The target is a Halobacteria response regulator with CheY-like receiver, AAA-type ATPase and DNA-binding domains, of which this sequence may be just one domain: MATSSIDEPRVLIVDDEEPIADLYQHHLSDSYDVRKGYGGEEALEKVDETVDVVLLDRRMPDLSGDEVLTRIRAKDFDCRVVMVTAVNPEADIVEMPFDDYLNKPVEKDTLLDAVAHQLTVRSTARRFRN

The starting binder is a nanobody of 125 residues: EVQLVESGGGLVQPGGSLRLSCAASGFTISDYVMAWFRQAPGKEREGVSGIIVSDGNTYYADSVKGRFTISSDNAKNTVYLQMNSLRPEDTAVYYCARFDKDDYYNPDDDDYGYWGKGTLVTVSS

This is the structural model for those sequences.
């Protein structure tokens, strides 16, 4: 039985601003299997064990990215979470369990490099799990 | 020509320490993931420790966490494994390996890595 995990790493983009999510999808689609959520509740519906990287907007009207991150970590998924935000990080964001963070606006090459780095980190970590 | 040359193996008592070296030539280690694997007699090869040299992120098997430390010296193009509090179950041939950063496939397939010849570590009273 064929599975989608053989073809490309899967990236979930979460941003309530649809033009931004669409732009990121356009940047990433040549390299990755891209899935989109336009809010925090939709993110939680679409995240599962097949998602390798989540690009997560911090400020969303239904559930904040901070709340979504907390719930993703409670489910113990093996995905990397990159917070994407328009504001400079404060000391409290540094203590949250995200894997990386990017300031908006994010250029194409910066986005590609951040995703590739997180995939390298995750694949490397997997080589040393018992 | 790409080469990985391990050294520093030997016989050591339980509780002792050894430092393994992996001298790389033919490529720049900072462009790669560098790793140590080991194979005990009659067992499959298993991952011990890894480092993404460019950013310094390190990885350890649960069985060696807190006892082993991987590091790199980019000027010498060399990766090290400091092994402390050695136990008899650490007895194995230790291999240095190189992996491409964009290799996201199943890590059990060692055909994708470049491997040294190994150095024997024996932990025995």

The site is a helical stretch of the target from Asp113 to Phe128, together with loop residues near the N-terminus and at Asp52 and Asn130. At the start, the binder's CDR2 lies along target residues His117 to Phe128, and its CDR3 reaches Pro9, Leu119, Thr120, Arg126 and Arg127. Binder Ala35 and Phe37 rest against target Phe128. Numbering is sequential along each chain and follows no antibody scheme.

All structures and outcomes here are computed predictions, not measurements.

## Candidate 1: position 103

The thing to know about Asp103→Asn is that it is predicted to leave the interaction with the target about the same. In CDR3, Asp103 forms a salt bridge with target Arg127, and the neutral asparagine replaces it with a backbone hydrogen bond to the same residue. The charge therefore seems dispensable. The starting design remains the running best.

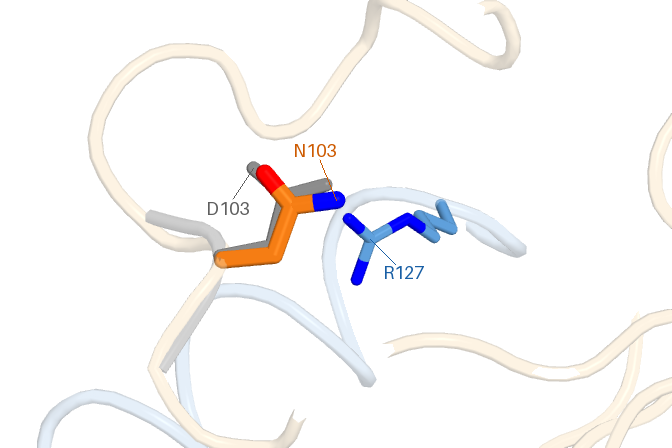
Asp103→Asn beside target Arg127, with the old side chain gray, the new one orange and the target's residues blue. Each close-up shows one of several predicted models, with close polar atoms joined by dashes; a bond that most other predictions lack is treated as absent in the text.

## Candidate 2: position 104

As a result of Tyr104→Ile, predicted affinity decreases sharply. The CDR3 tyrosine lies against target Pro9 and Leu119, whereas isoleucine meets Thr120 and Ser123, with a backbone hydrogen bond to the latter. Binder Lys101 also loses its backbone hydrogen bond to target Thr120, and binder Asp103 its salt bridge. The long aromatic side chain may hold the surrounding loop in place, and it stays.

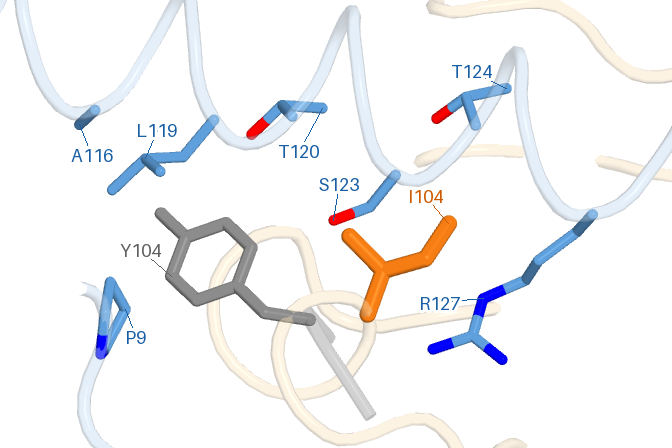
Tyr104→Ile among target Pro9, Leu119, Thr120 and Ser123.

## Candidate 3: positions 55 and 107

The Asp55→Tyr + Pro107→Ser variant is predicted to associate more readily than the running best. In CDR2, Asp55 hydrogen-bonds to target His117. Tyrosine still leans on that histidine but bonds to target Asp113, while binder Asn57 takes up a hydrogen bond to His117. In CDR3, serine touches target Arg127 where proline touches Arg126.

Removing a negative charge near Asp113 plausibly helps, though neither mutation can be credited separately. Both are carried forward in the new running best.

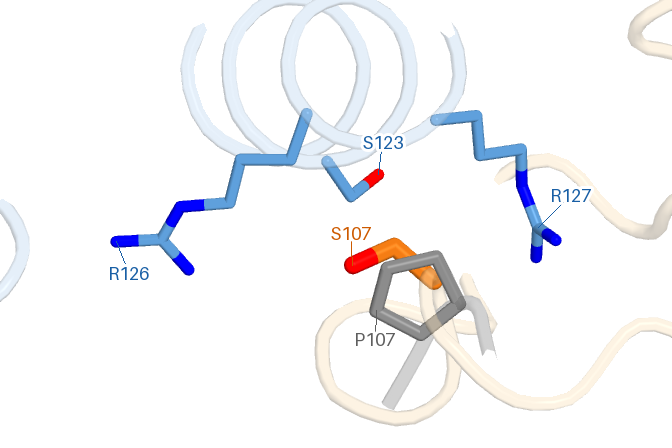
Pro107→Ser near target Ser123, Arg126 and Arg127.

## Candidate 4: positions 55 and 106

The thing to know about Tyr55→Phe + Asn106→Arg is that it greatly weakens the modelled interaction. Phenylalanine keeps the contact with target His117 but has no hydroxyl to offer Asp113. In CDR3, Asn106 only grazes target Ile6 and Arg127, while arginine reaches out to hydrogen-bond with the backbone of target Ser31.

Binder Asn57 and Ser107 also lose their holds on target His117 and Arg127. The new bond apparently cannot offset these losses, and neither mutation is kept.

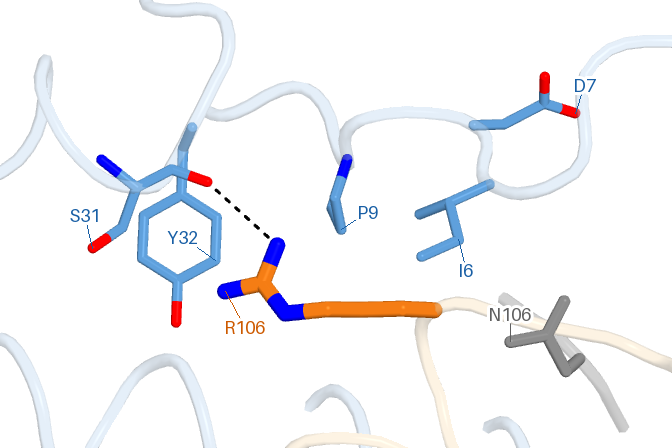
Asn106→Arg near target Ile6, Ser31 and Tyr32, with the old binder laid onto the new pose.

## Candidate 5: positions 52 and 59

As a result of Ile52→Gly + Tyr59→Lys, computed affinity falls steeply, and the pair is dropped. These CDR2 residues cover much of the target helix, Ile52 on Thr120, Val121 and Thr124, and Tyr59 on Thr124, Ala125 and Phe128. The variant cannot be placed reliably, so its contacts are unknown. Glycine presumably leaves a cavity, while lysine brings a charge to an uncharged surface.

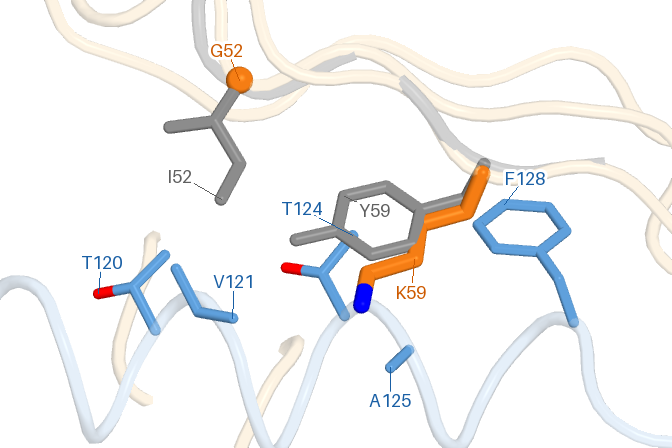
Ile52→Gly + Tyr59→Lys laid onto the earlier design's pose, by target Thr120, Val121, Thr124, Ala125 and Phe128.

## Candidate 6: position 55

The Tyr55→Leu variant is expected to associate less readily than the running best. Leucine still touches target His117 but cannot hydrogen-bond to Asp113, and the bond from binder Asn57 to His117 disappears as well. This single mutation suggests that nonpolar contact alone is not enough here, and that tyrosine supports a small polar network. Tyr55 is retained.

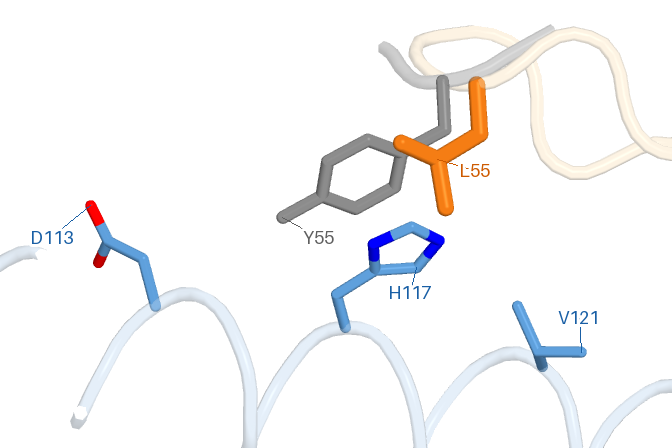
Tyr55→Leu beside target Asp113, His117 and Val121.

## Candidate 7: positions 57 and 105

The thing to know about Asn57→His + Tyr105→Gln is that it weakens the predicted interaction. Histidine rests against target His117 without asparagine's hydrogen bond. In CDR3, Tyr105 lies on target Ile6 and Pro9 and hydrogen-bonds to target Asp52, whereas glutamine finds no lasting partner.

Binder Tyr55 also loses its bond to target Asp113, and binder Ser107 its contact with Arg127. Either mutation could be responsible, and both are set aside.

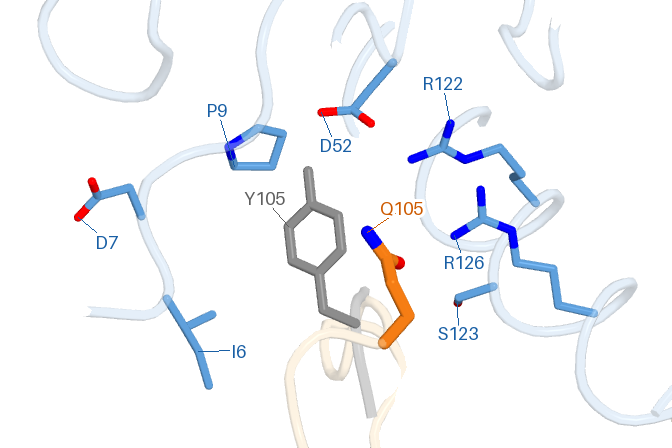
Tyr105→Gln near target Ile6, Asp7, Pro9 and Asp52.

## Candidate 8: position 50

As a result of Gly50→Tyr, modelled affinity decreases by a wide margin. This CDR2 glycine only brushes target Phe128, and tyrosine makes fuller contact with Thr124 and Phe128. However, binder Ile52 loses target Thr124, and binder Tyr59 loses both Thr124 and Ala125. The added ring seems to crowd out neighbours that already cover this surface, so glycine stays.

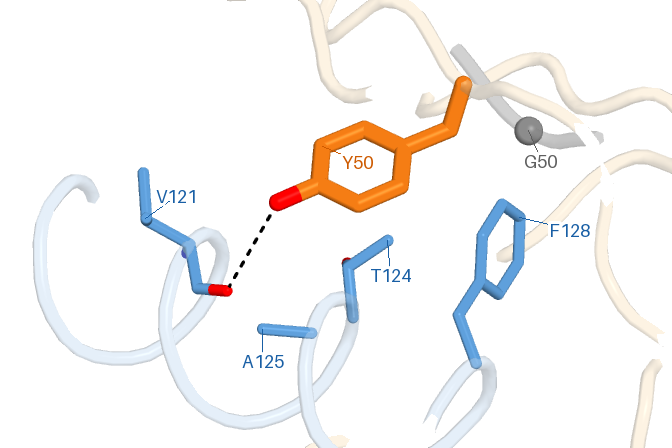
Gly50→Tyr beside target Val121, Thr124, Ala125 and Phe128.

## Candidate 9: positions 99 and 104

The Phe99→Tyr + Tyr104→Asn variant is predicted to associate far less readily than the running best, and is discarded. In the running best's CDR3, Phe99 lies against target Arg127, and Tyr104 against Pro9, Leu119 and Thr120. No dependable structure emerges for the variant. Losing the ring at 104 is a likely cause, given the isoleucine result, but the added hydroxyl at 99 may contribute.

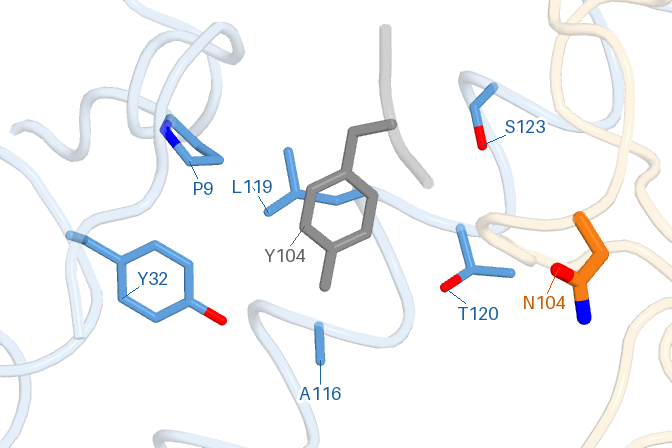
Tyr104→Asn laid onto the earlier design's pose, near target Pro9, Leu119 and Thr120.

## Candidate 10: positions 55 and 59

The thing to know about Tyr55→Asn + Tyr59→Asp is that it severely weakens the computed interaction. CDR2 gives up the rings that meet target His117 and the patch of Thr124, Ala125 and Phe128, and the binding geometry becomes uncertain. Short polar side chains probably cover these surfaces poorly, and burying aspartate's charge would be costly. The running best is unchanged.

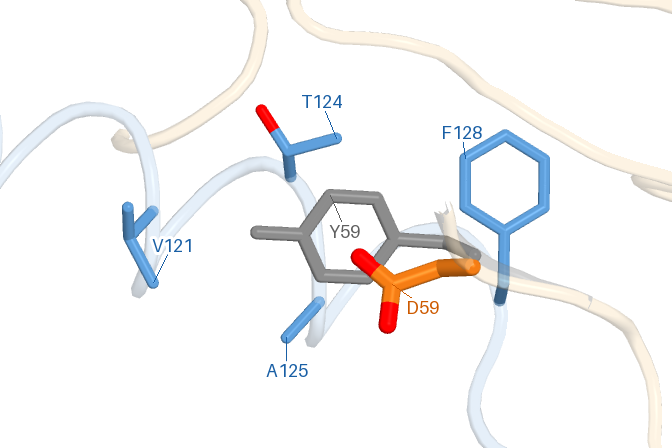
Tyr59→Asp laid onto the earlier design's pose, by target Val121, Thr124, Ala125 and Phe128.

## Candidate 11: positions 33 and 105

As a result of Val33→Leu + Tyr105→Leu, predicted affinity drops sharply. Val33, in CDR1, makes only glancing contact with target Thr120 and Thr124, but that need not mean there is room for more. Leucine at 105 cannot reproduce tyrosine's hydrogen bond to target Asp52. With no trustworthy pose, the contacts cannot show which change matters, and neither is kept.

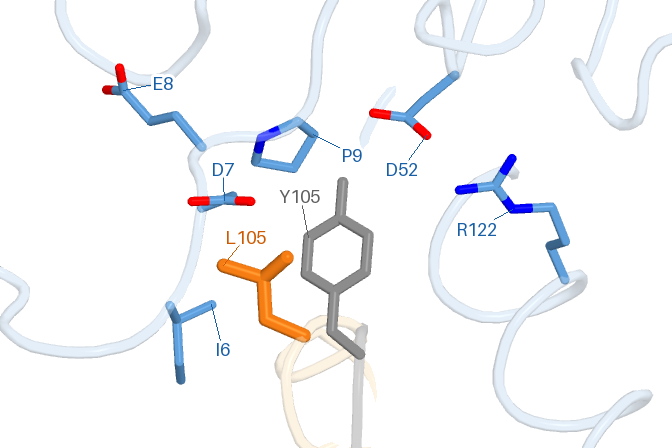
Tyr105→Leu laid onto the earlier design's pose, near target Ile6, Pro9 and Asp52.

## Candidate 12: position 105

With Tyr105→Leu alone, the binder is expected to associate less readily than the running best, so tyrosine stays. Leucine keeps target Pro9 but loses Ile6 and the bond to Asp52. The links from binder Tyr55 to target Asp113 and from binder Ser107 to Arg127 also go. The setback is smaller than in candidate 11, which suggests that Val33→Leu adds harm there, perhaps by crowding.

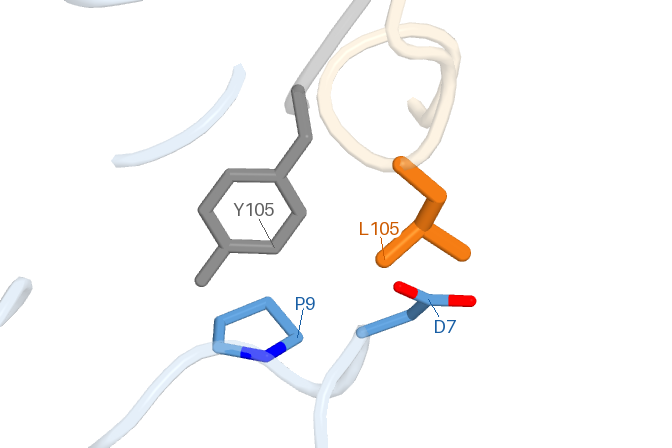
Tyr105→Leu beside target Asp7 and Pro9, with the old binder laid onto the new pose.

## Candidate 13: positions 59 and 106

The thing to know about Tyr59→Pro + Asn106→His is that it leaves the modelled interaction much as it is. Proline covers target Thr124, Ala125 and Phe128, as tyrosine does, and histidine, like asparagine, merely skims Arg127. Unless the two effects cancel, position 59 seems to need nonpolar contact more than a hydroxyl or an aromatic ring. The pair is not adopted.

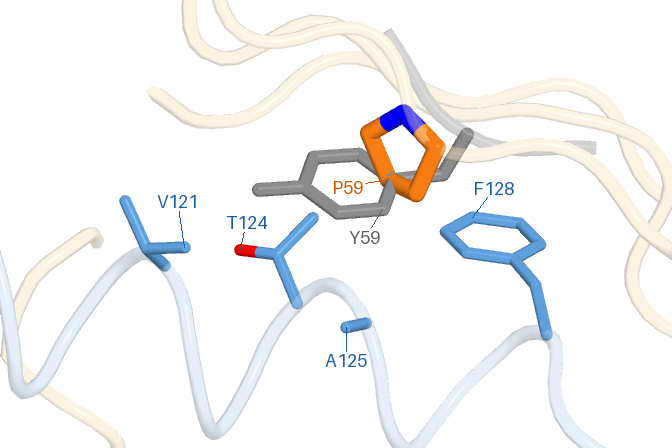
Tyr59→Pro beside target Val121, Thr124, Ala125 and Phe128.

## Candidate 14: positions 101 and 103

As a result of Lys101→Asn + Asp103→Ser, computed affinity decreases greatly, and the pair is rejected. In the running best's CDR3, Lys101 lies on target Thr120 and makes a backbone hydrogen bond with it, while Asp103 is only loosely in touch with target Ser123 and Arg127. The variant's placement is unresolved. Since position 103 tolerates asparagine, suspicion falls on the change at 101, though it is not tested alone.

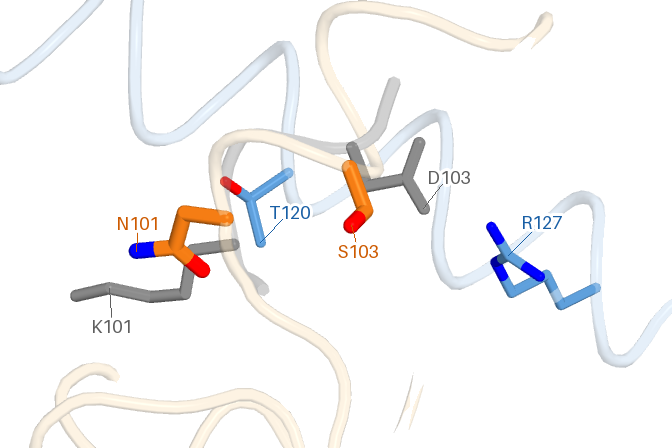
Lys101→Asn + Asp103→Ser near target Thr120 and Arg127.

## Candidate 15: position 107

The Ser107→His variant is predicted to associate about as readily as the running best, which keeps its place. Serine touches target Arg127, whereas histidine has no stable target contact. Binder Tyr55 also loses its bond to target Asp113, and binder Tyr105 its contact with Pro9. These losses do not explain the level outcome, and they caution against treating the Asp113 bond as essential.

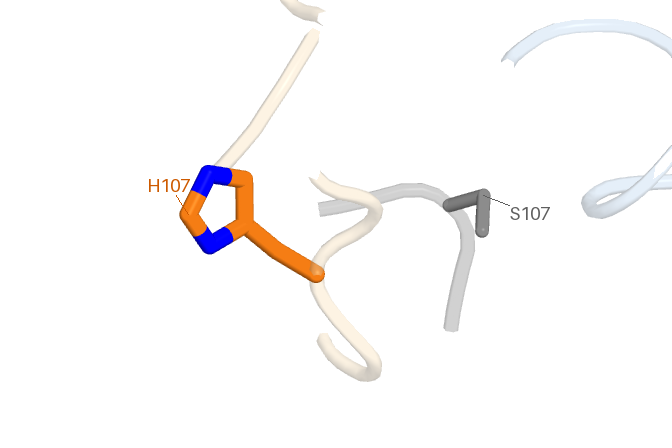
Ser107→His, with the old binder laid onto the new pose and no target residue close enough to be drawn.

## Candidate 16: position 52

The thing to know about Ile52→Phe is that it greatly weakens the predicted interaction. Isoleucine fits against target Thr120, Val121 and Thr124, and the phenylalanine variant yields no convincing pose. Both side chains are hydrophobic, so size and shape are the likely issue: a broad, rigid ring may not fit where a compact branched chain does. Ile52 stays.

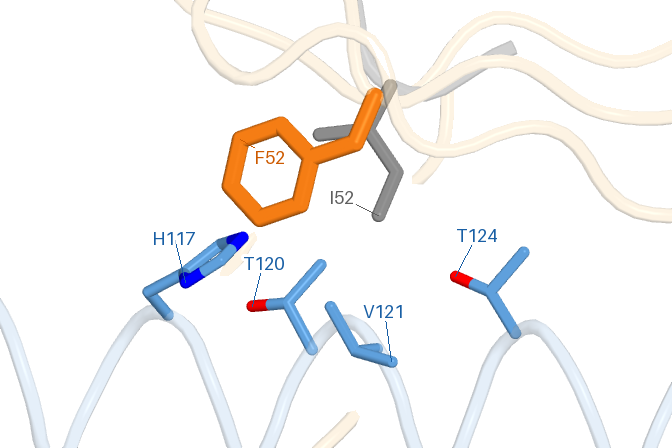
Ile52→Phe near target His117, Thr120, Val121 and Thr124.

## Candidate 17: position 59

As a result of Tyr59→Phe, predicted affinity increases. Phenylalanine keeps the contacts with target Thr124, Ala125 and Phe128 and adds Val121. Only a hydroxyl is removed, which probably lets the ring settle more fully onto this largely nonpolar patch. That reading fits the tolerance of proline and the poor showing of the pairs containing lysine or aspartate here. The mutation joins the running best.

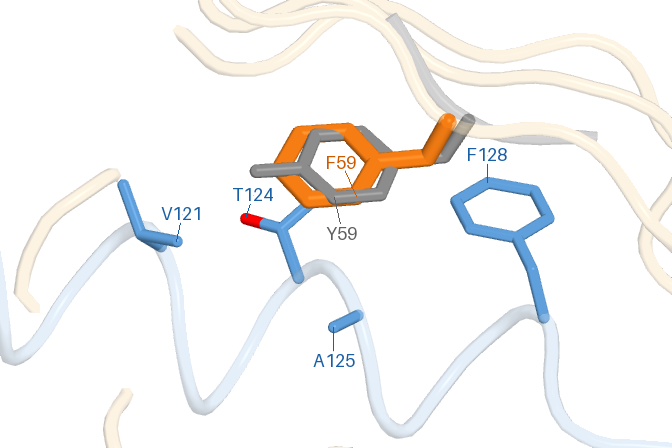
Tyr59→Phe beside target Val121, Thr124, Ala125 and Phe128.

## The final design

Candidate 17 is the best overall. It carries Asp55→Tyr + Tyr59→Phe + Pro107→Ser and is predicted to bind far better than the starting design, with a confidently modelled interface.

Its sequence is: EVQLVESGGGLVQPGGSLRLSCAASGFTISDYVMAWFRQAPGKEREGVSGIIVSYGNTFYADSVKGRFTISSDNAKNTVYLQMNSLRPEDTAVYYCARFDKDDYYNSDDDDYGYWGKGTLVTVSS

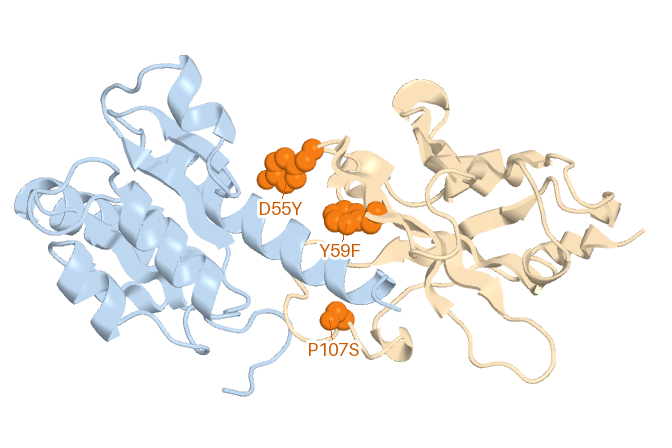
The whole final complex, with the target pale blue, the binder pale orange and the side chains that differ from the start as orange spheres.

## What this target wants

Along the target helix from Thr120 to Phe128, the predictions favor closely fitted nonpolar side chains: a compact isoleucine at binder position 52 and phenylalanine at 59, with Gly50 leaving them room and Ala35 and Phe37 meeting target Phe128. Toward target Asp113 and His117, they favor neutral hydrogen-bonding partners, the binder's Tyr55 and Asn57.

In CDR3, they favor tyrosine at 104, against target Pro9, Leu119 and Thr120, and at 105, which in the final design touches target Asp7 and bonds to Asp52. Binder Lys101 on target Thr120 and binder Phe99 on Arg127 look worth keeping, though each is changed only in a pair. Binder positions 103 and 107, also beside Arg127, appear more forgiving.

The predictions argue against extra bulk at binder positions 50 and 52, and probably 33, and against trading the tyrosines at 55, 104 or 105 for smaller side chains. On the evidence of paired mutations, a charge at 59 is also best avoided.